# Mutating a minibinder against a ClpS core domain protein

The binder covers a mostly helical surface on an adaptor protein ClpS core domain-containing protein from a marine metagenome. Methionines and other nonpolar side chains run through this patch, with acidic residues along its edges.

Target sequence: MEIVIETPQIQDPKRHVKVRPKIKKPNLFAVILVNDNFTTMEFVIYILKTIFEKSDEEAMAIMLNVHQKGKGTAGVYPFQIAEQKAYETKMAAQANEYPLQVELDEIDT

Starting binder, 73 residues: SESFIEKVLRRLAEFMKTNTSPDDAIDFMAEIYEEMKKENADELTPEERRKFIKLLEDFMKLFEKRQAEKKEQ

Co-folded model of the target and the binder:
Amino acid sequence: MEIVIETPQIQDPKRHVKVRPKIKKPNLFAVILVNDNFTTMEFVIYILKTIFEKSDEEAMAIMLNVHQKGKGTAGVYPFQIAEQKAYETKMAAQANEYPLQVELDEIDT
Amino acid sequence: SESFIEKVLRRLAEFMKTNTSPDDAIDFMAEIYEEMKKENADELTPEERRKFIKLLEDFMKLFEKRQAEKKEQ
């Protein structure tokens, strides 16, 4: 094992420098809502405000974009969070008998 | 004369008198939203902007409620 991990300690104003490995930042994923002919506008607004924590205006804009463009980004998160929010969305849709589809798209950068 | 918010309210009310499809309602909402962003974005106070969004939400809810009631017949 060639990685050295340090626990920070703040007890002494002395400074010391150690070489630390770079931590790779996780790639981000867009959670994509896909338009369909059965899921209501109100339900889409509801999930955007609750699961994706969008403001009233943001939720309206995303909902309109999903209908106009066929797909739209509900939010962008690290993979684990994006996967959890997609799962929550699928479960909420199934509980209300809506066929709402959710996709995850990896964002390069 | 007529404020932007009053114009939106009038247009939404007139649309509700029509017997149109959900797709037409969505397109109408998108048109009004884009007009707000393009033509009025700098002229609305934050309060007026919130009222505008609330009007679109109320329209959406009323329209979808009416559509659901028609399907129950």

The binder's second and third helices lie across target M41, I45, M60 and L64, reaching the acidic E42, D56 and E57 and the polar H67 and Q68. All structures and binding effects here are computed estimates, untested by experiment. Mutations always refer to the binder, and each variant is compared with its parent, the best design so far.

## A30V, M36A, I53V

The predicted affinity of this variant comes out far behind the parent's. Binder V30 adds contact with target L64, and V53 still meets target D56 and E57. However, target E57 loses its light touch from binder residue 36, its hydrogen bond with Y33 and its packing against R49, which may explain the drop.

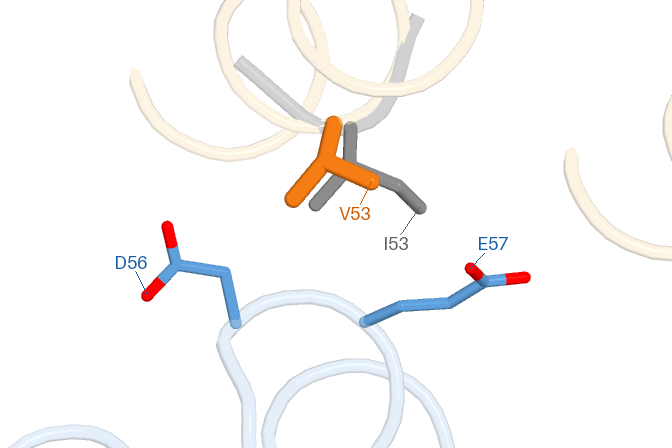
I53V beside target D56 and E57, with the old side chain gray, the new one orange and target residues blue. Dashes in these pictures mark polar contacts in a single prediction; some don't hold up in repeat predictions, and the text doesn't count them.

## I26L, I53L

Given these two leucines, the binder is expected to bind much worse. The parent's I26 rests on target M41 and H67, and its I53 on target D56 and E57. Leucine branches differently and may fit less well, but the variant has no reliable placement to check.

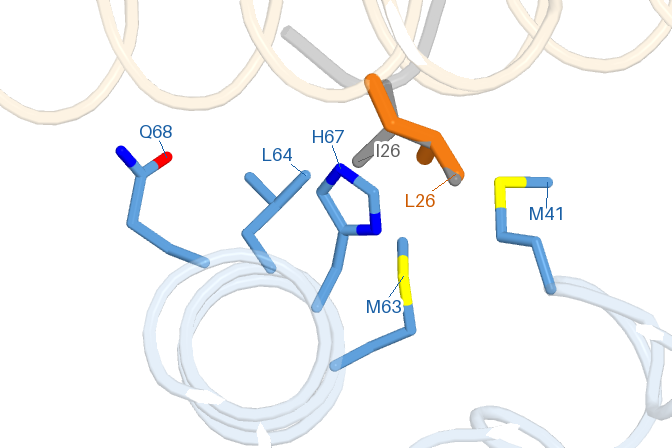
I26L near target M41, L64 and H67.

## M29Y, I53Y, E57Y

The binder bearing three new tyrosines is predicted to stick far less well, and its position becomes uncertain. Rings could crowd the site where binder M29 fits against target M41, M60 and L64. E57Y also removes the charge that pairs with target K49.

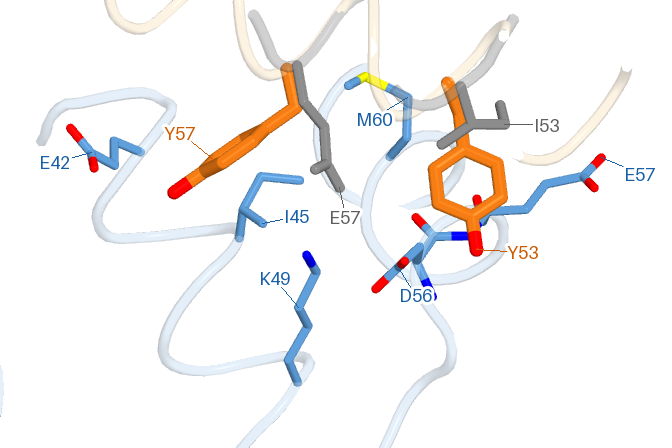
E57Y and I53Y laid onto the parent's pose, near target K49, D56, E57 and M60.

## D27N, M60N

With this pair, expected binding is sharply diminished, and no convincing complex forms. Binder D27 only grazes target Q68, whereas binder M60 lies against target M41, E42 and I45. A short, polar asparagine plausibly suits that largely greasy spot poorly.

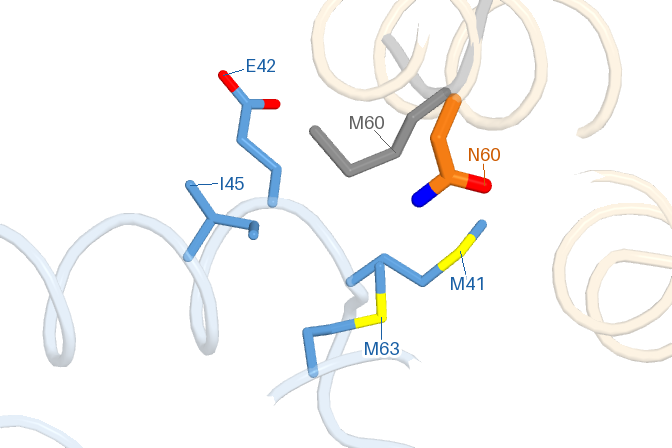
M60N laid onto the parent's pose, near target M41, E42 and I45.

## M29G, R49V, E64N

Under these mutations, the modeled interface becomes much weaker, with no settled orientation. Glycine removes the side chain covering target M41, M60 and L64, and valine cannot keep the salt bridge to target E57. Asparagine replaces a glutamate that hydrogen-bonds to the backbone of target M41 and E42.

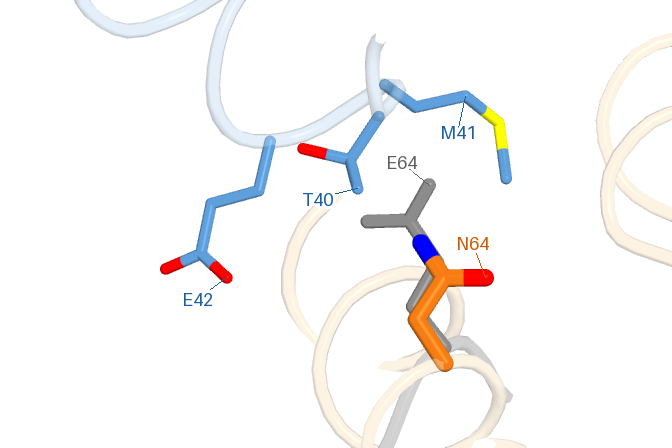
E64N laid onto the parent's pose, beside target T40, M41 and E42.

## E57F, E64D

This variant's computed affinity falls behind the parent's. Binder F57 gives up the salt bridge to target K49 but packs against target I45, D56 and M60. The shorter D64 loses contact with target T40 and the hydrogen bond to the target M41 backbone, while binder K61 leaves target E42. These losses may outweigh the ring's packing.

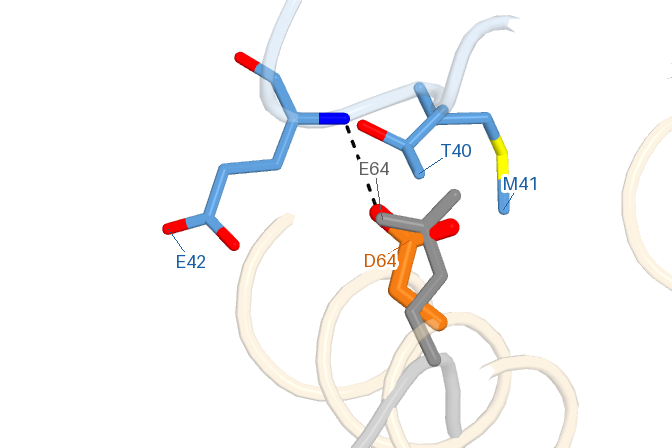
E64D beside target T40, M41 and E42.

## Y33M, I53M

With two new methionines, the binder is predicted to bind better. Binder M33 trades tyrosine's hydrogen bond to target E57 and contact with L64 for packing on target M60, while keeping A61. Binder M53 retains target D56 and E57 and also reaches M60, and binder K61 gains a salt bridge to target E42.

Flexible nonpolar chains may fit around target M60 more closely, even though binder M29 loses touch with it. Both mutations enter the parent.

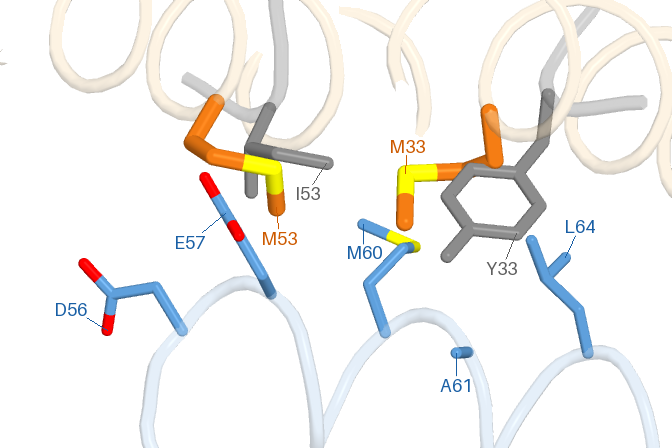
Y33M and I53M near target D56, E57, M60 and A61.

## M29S, A30V, E64N

This variant is predicted to hold the target far more weakly than the new parent, and cannot be placed with confidence. Serine is probably too small to replace binder M29 against target M41 and L64. Valine adds bulk near target Q68, and asparagine may weaken the backbone hydrogen bonding.

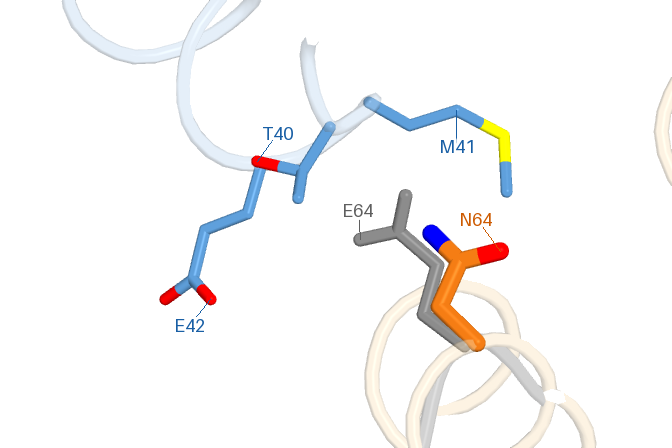
E64N laid onto the parent's pose, near target T40, M41 and E42.

## I26H, A30Y, M33I

Expected binding is greatly diminished by this trio, leaving the arrangement unresolved. Rings replace binder I26 and A30, both near target L64 and Q68, and may crowd them. Branched isoleucine may also lack methionine's reach toward target M60 and A61.

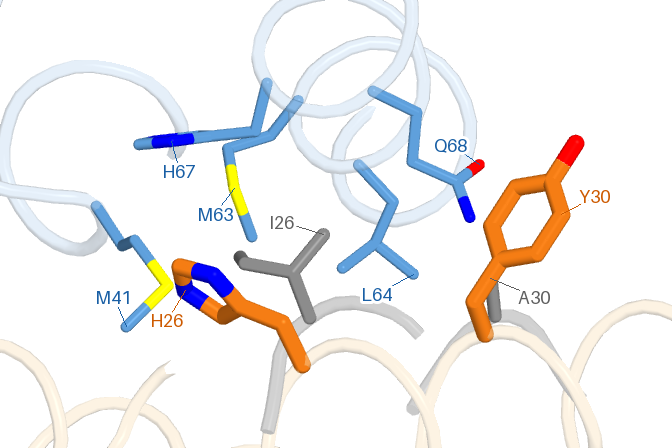
I26H and A30Y laid onto the parent's pose, near target L64, H67 and Q68.

## I26V, L56M, E57F

Under these mutations, the modeled interface becomes stronger. Binder F57 covers target I45, D56 and M60, sacrificing the salt bridge to target K49 but removing a negative charge beside target D56.

The other changes thin the contacts: binder V26 keeps target H67 and Q68 but leaves M41 and L64, binder M56 only brushes target M60, and binder K61 loses its salt bridge. The ring is a plausible source of the gain, though it is not tested alone and fared worse alongside E64D. All three carry forward.

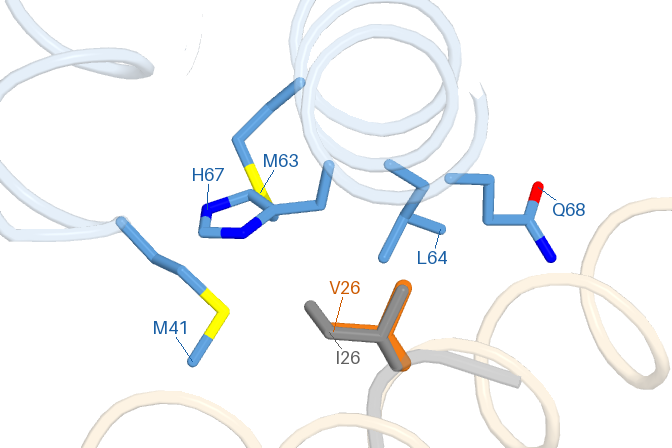
I26V near target M41, L64, H67 and Q68.

## M33F, F57P, M60L

Predicted affinity for this variant trails far behind, with no dependable binding geometry. Proline removes the ring from target I45, D56 and M60 and probably distorts the binder's third helix. The other mutations stiffen or branch the side chains facing target M60 and M41.

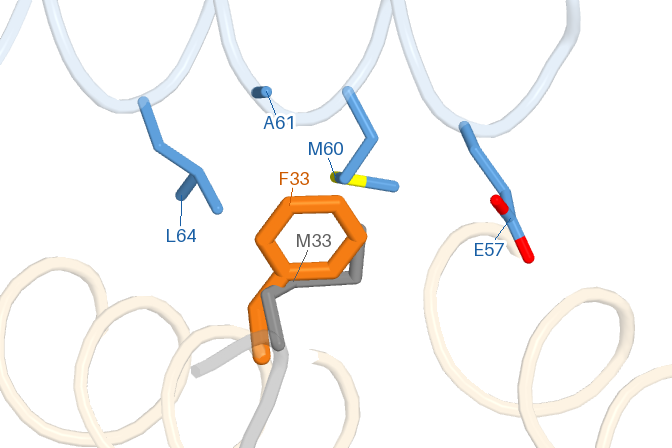
M33F near target E57, M60, A61 and L64.

## D27T, M33K, E64T

Given these changes, the binder is predicted to bind much worse, and its placement is unclear. Lysine brings charge to the nonpolar contact with target M60. The short threonines may fail to preserve hydrogen bonds from binder D27 to target Q68 and from binder E64 to the target backbone.

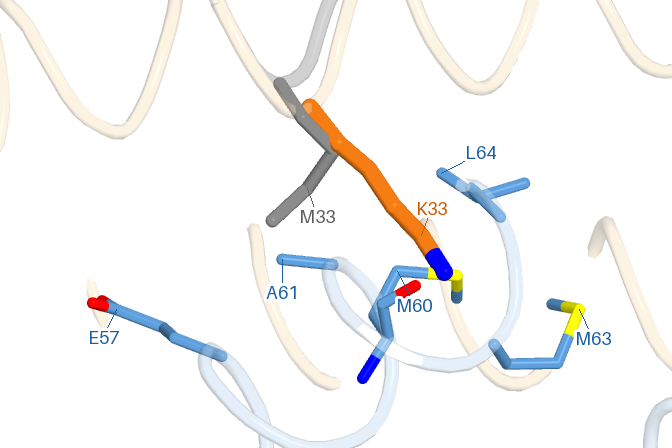
M33K laid onto the parent's pose, near target M60, A61 and L64.

## R49A, F57H

The binder bearing this pair is expected to stick far less well, and finds no clear seat. Alanine cannot form the salt bridge to target E57. Histidine offers a smaller, more polar ring, probably a poorer cover for target I45 and M60.

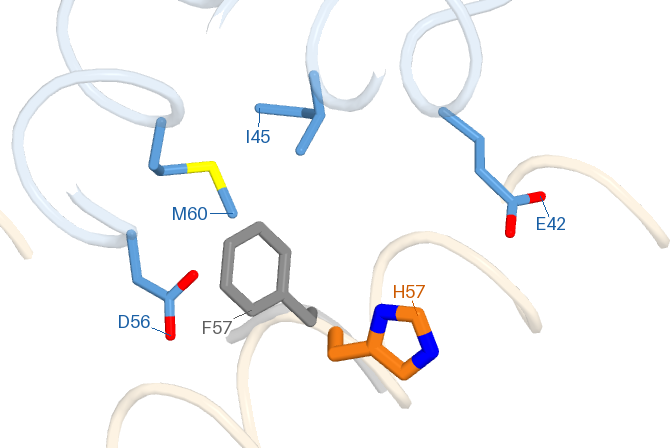
F57H laid onto the parent's pose, near target I45, D56 and M60.

## K7S, A41P, K61R

Here, expected binding is essentially unaltered. Binder positions 7 and 41 make no lasting target contact before or after. Binder R61 adds a salt bridge to target E42, yet the variant gains nothing evident, perhaps because water competes for the charges. The parent stays.

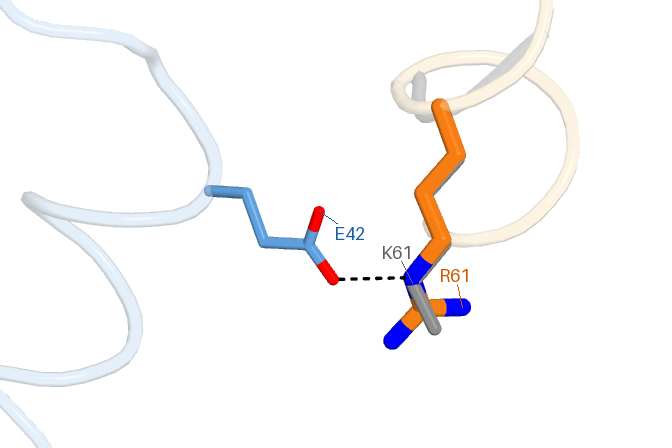
K61R beside target E42.

## V26F, M33H, E64K

Under this trio, the modeled interface becomes far weaker and its geometry doubtful. Phenylalanine adds bulk beside target H67 and Q68, and histidine brings polarity to target M60. Lysine could attract target E42, but cannot accept backbone hydrogen bonds as glutamate can.

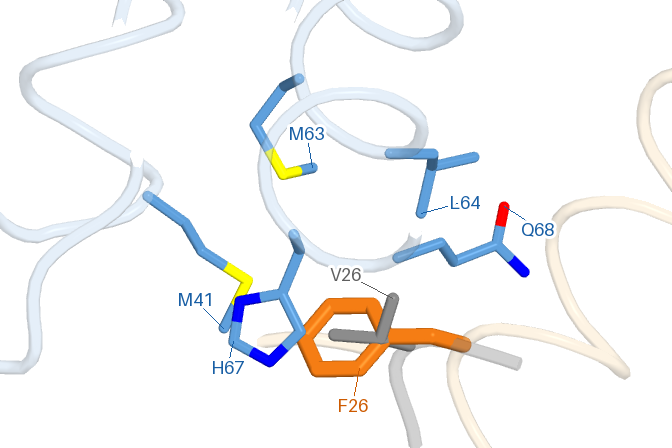
V26F near target L64, H67 and Q68.

## M33G, M56V, F57W

This variant's computed affinity comes out far behind, without a trustworthy pose. All three binder positions border target M60. Glycine removes packing there, glycine and valine both favor helices less than methionine does, and tryptophan may be oversized.

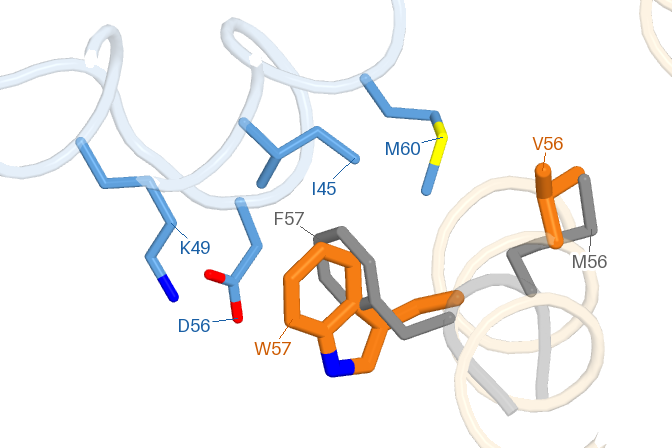
F57W and M56V near target I45, D56 and M60.

## P22F, E64D

With these two mutations, the binder is expected to bind about the same. Binder F22 reaches target M41 and H67, where proline made no steady contact. D64 this time retains both backbone hydrogen bonds and the contact with target T40. The extra packing brings no net gain, possibly offset by the shorter acid, and neither mutation is kept.

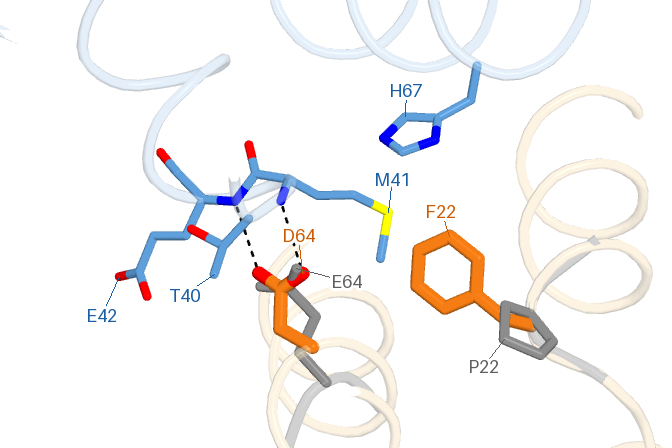
E64D and P22F near target T40, M41, E42 and H67.

## F57L, E64Q

This binder is predicted to stick less well than the parent. Binder L57 keeps target D56 and M60 but misses I45. Neutral Q64 avoids repulsion from target E42, yet loses target T40 and the hydrogen bond to the M41 backbone. Binder M29 also leaves target M41, so several losses may contribute.

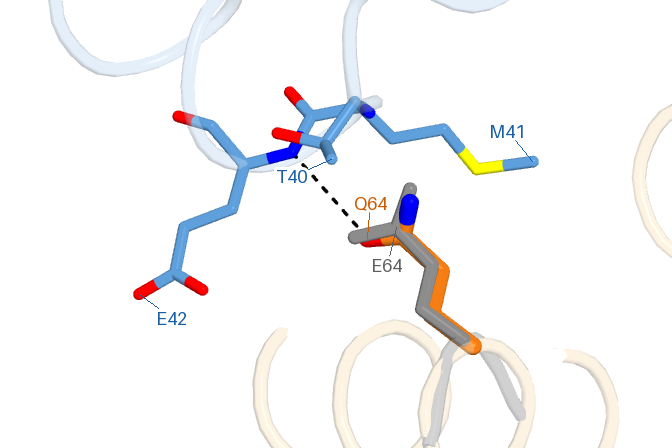
E64Q beside target T40, M41 and E42.

## M56L, K61R, E64D

Given these mutations, expected binding is diminished. Binder L56 packs on target M60, R61 forms a salt bridge with target E42, and D64 keeps both backbone hydrogen bonds. Binder F63 even gains contact with target M41. These contacts do not explain the decline.

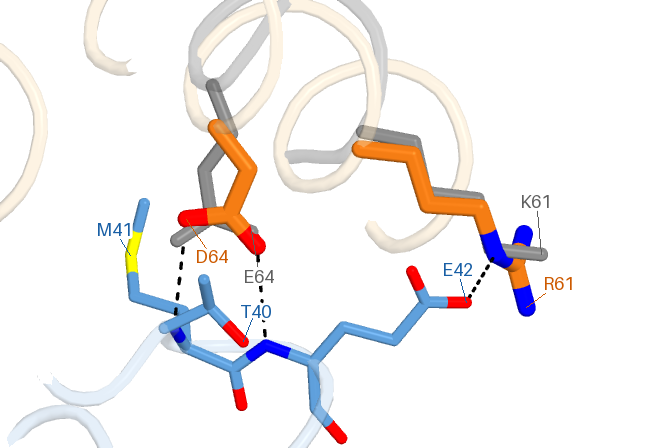
E64D and K61R near target T40, M41 and E42.

## The resulting design and what the target favors

The best design carries I26V, Y33M, I53M, L56M and E57F. It is predicted to bind better than the start, with a confidently modeled interface.

Final binder: SESFIEKVLRRLAEFMKTNTSPDDAVDFMAEIMEEMKKENADELTPEERRKFMKLMFDFMKLFEKRQAEKKEQ

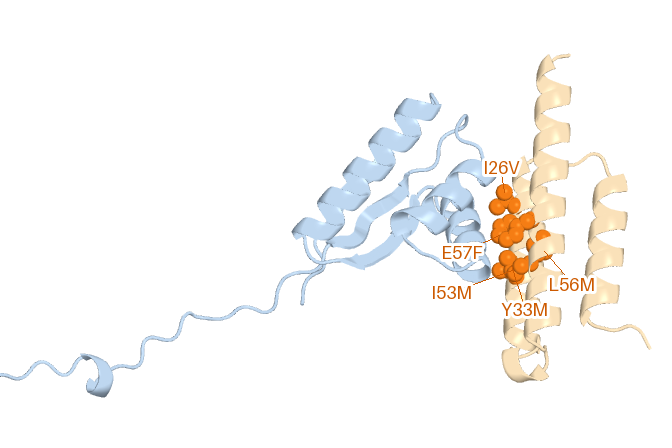
The final complex, with the target pale blue, the binder pale orange and side chains that differ from the start as orange spheres.

Because mutations always come in groups, preferences at single positions are inferences. The predictions favor flexible nonpolar side chains over the target's methionines: binder M29 and M60 against target M41, and binder M33 and M53 against target M60. Phenylalanine at binder position 57 spans target I45 and M60, while a modest aliphatic residue at 26 suits target H67 and Q68.

Around that core, they favor keeping binder R49 paired with target E57, binder D27 near target Q68, and binder E64 hydrogen-bonded to the backbone of target M41 and E42 despite the nearby like charge. No variant replacing that glutamate comes out ahead, although aspartate breaks even in one combination.

The predictions argue against small or polar replacements for the binder's core methionines, proline within its third helix, and rings at binder positions 26, 29 and 30. An added salt bridge or extra packing does not by itself promise better predicted binding.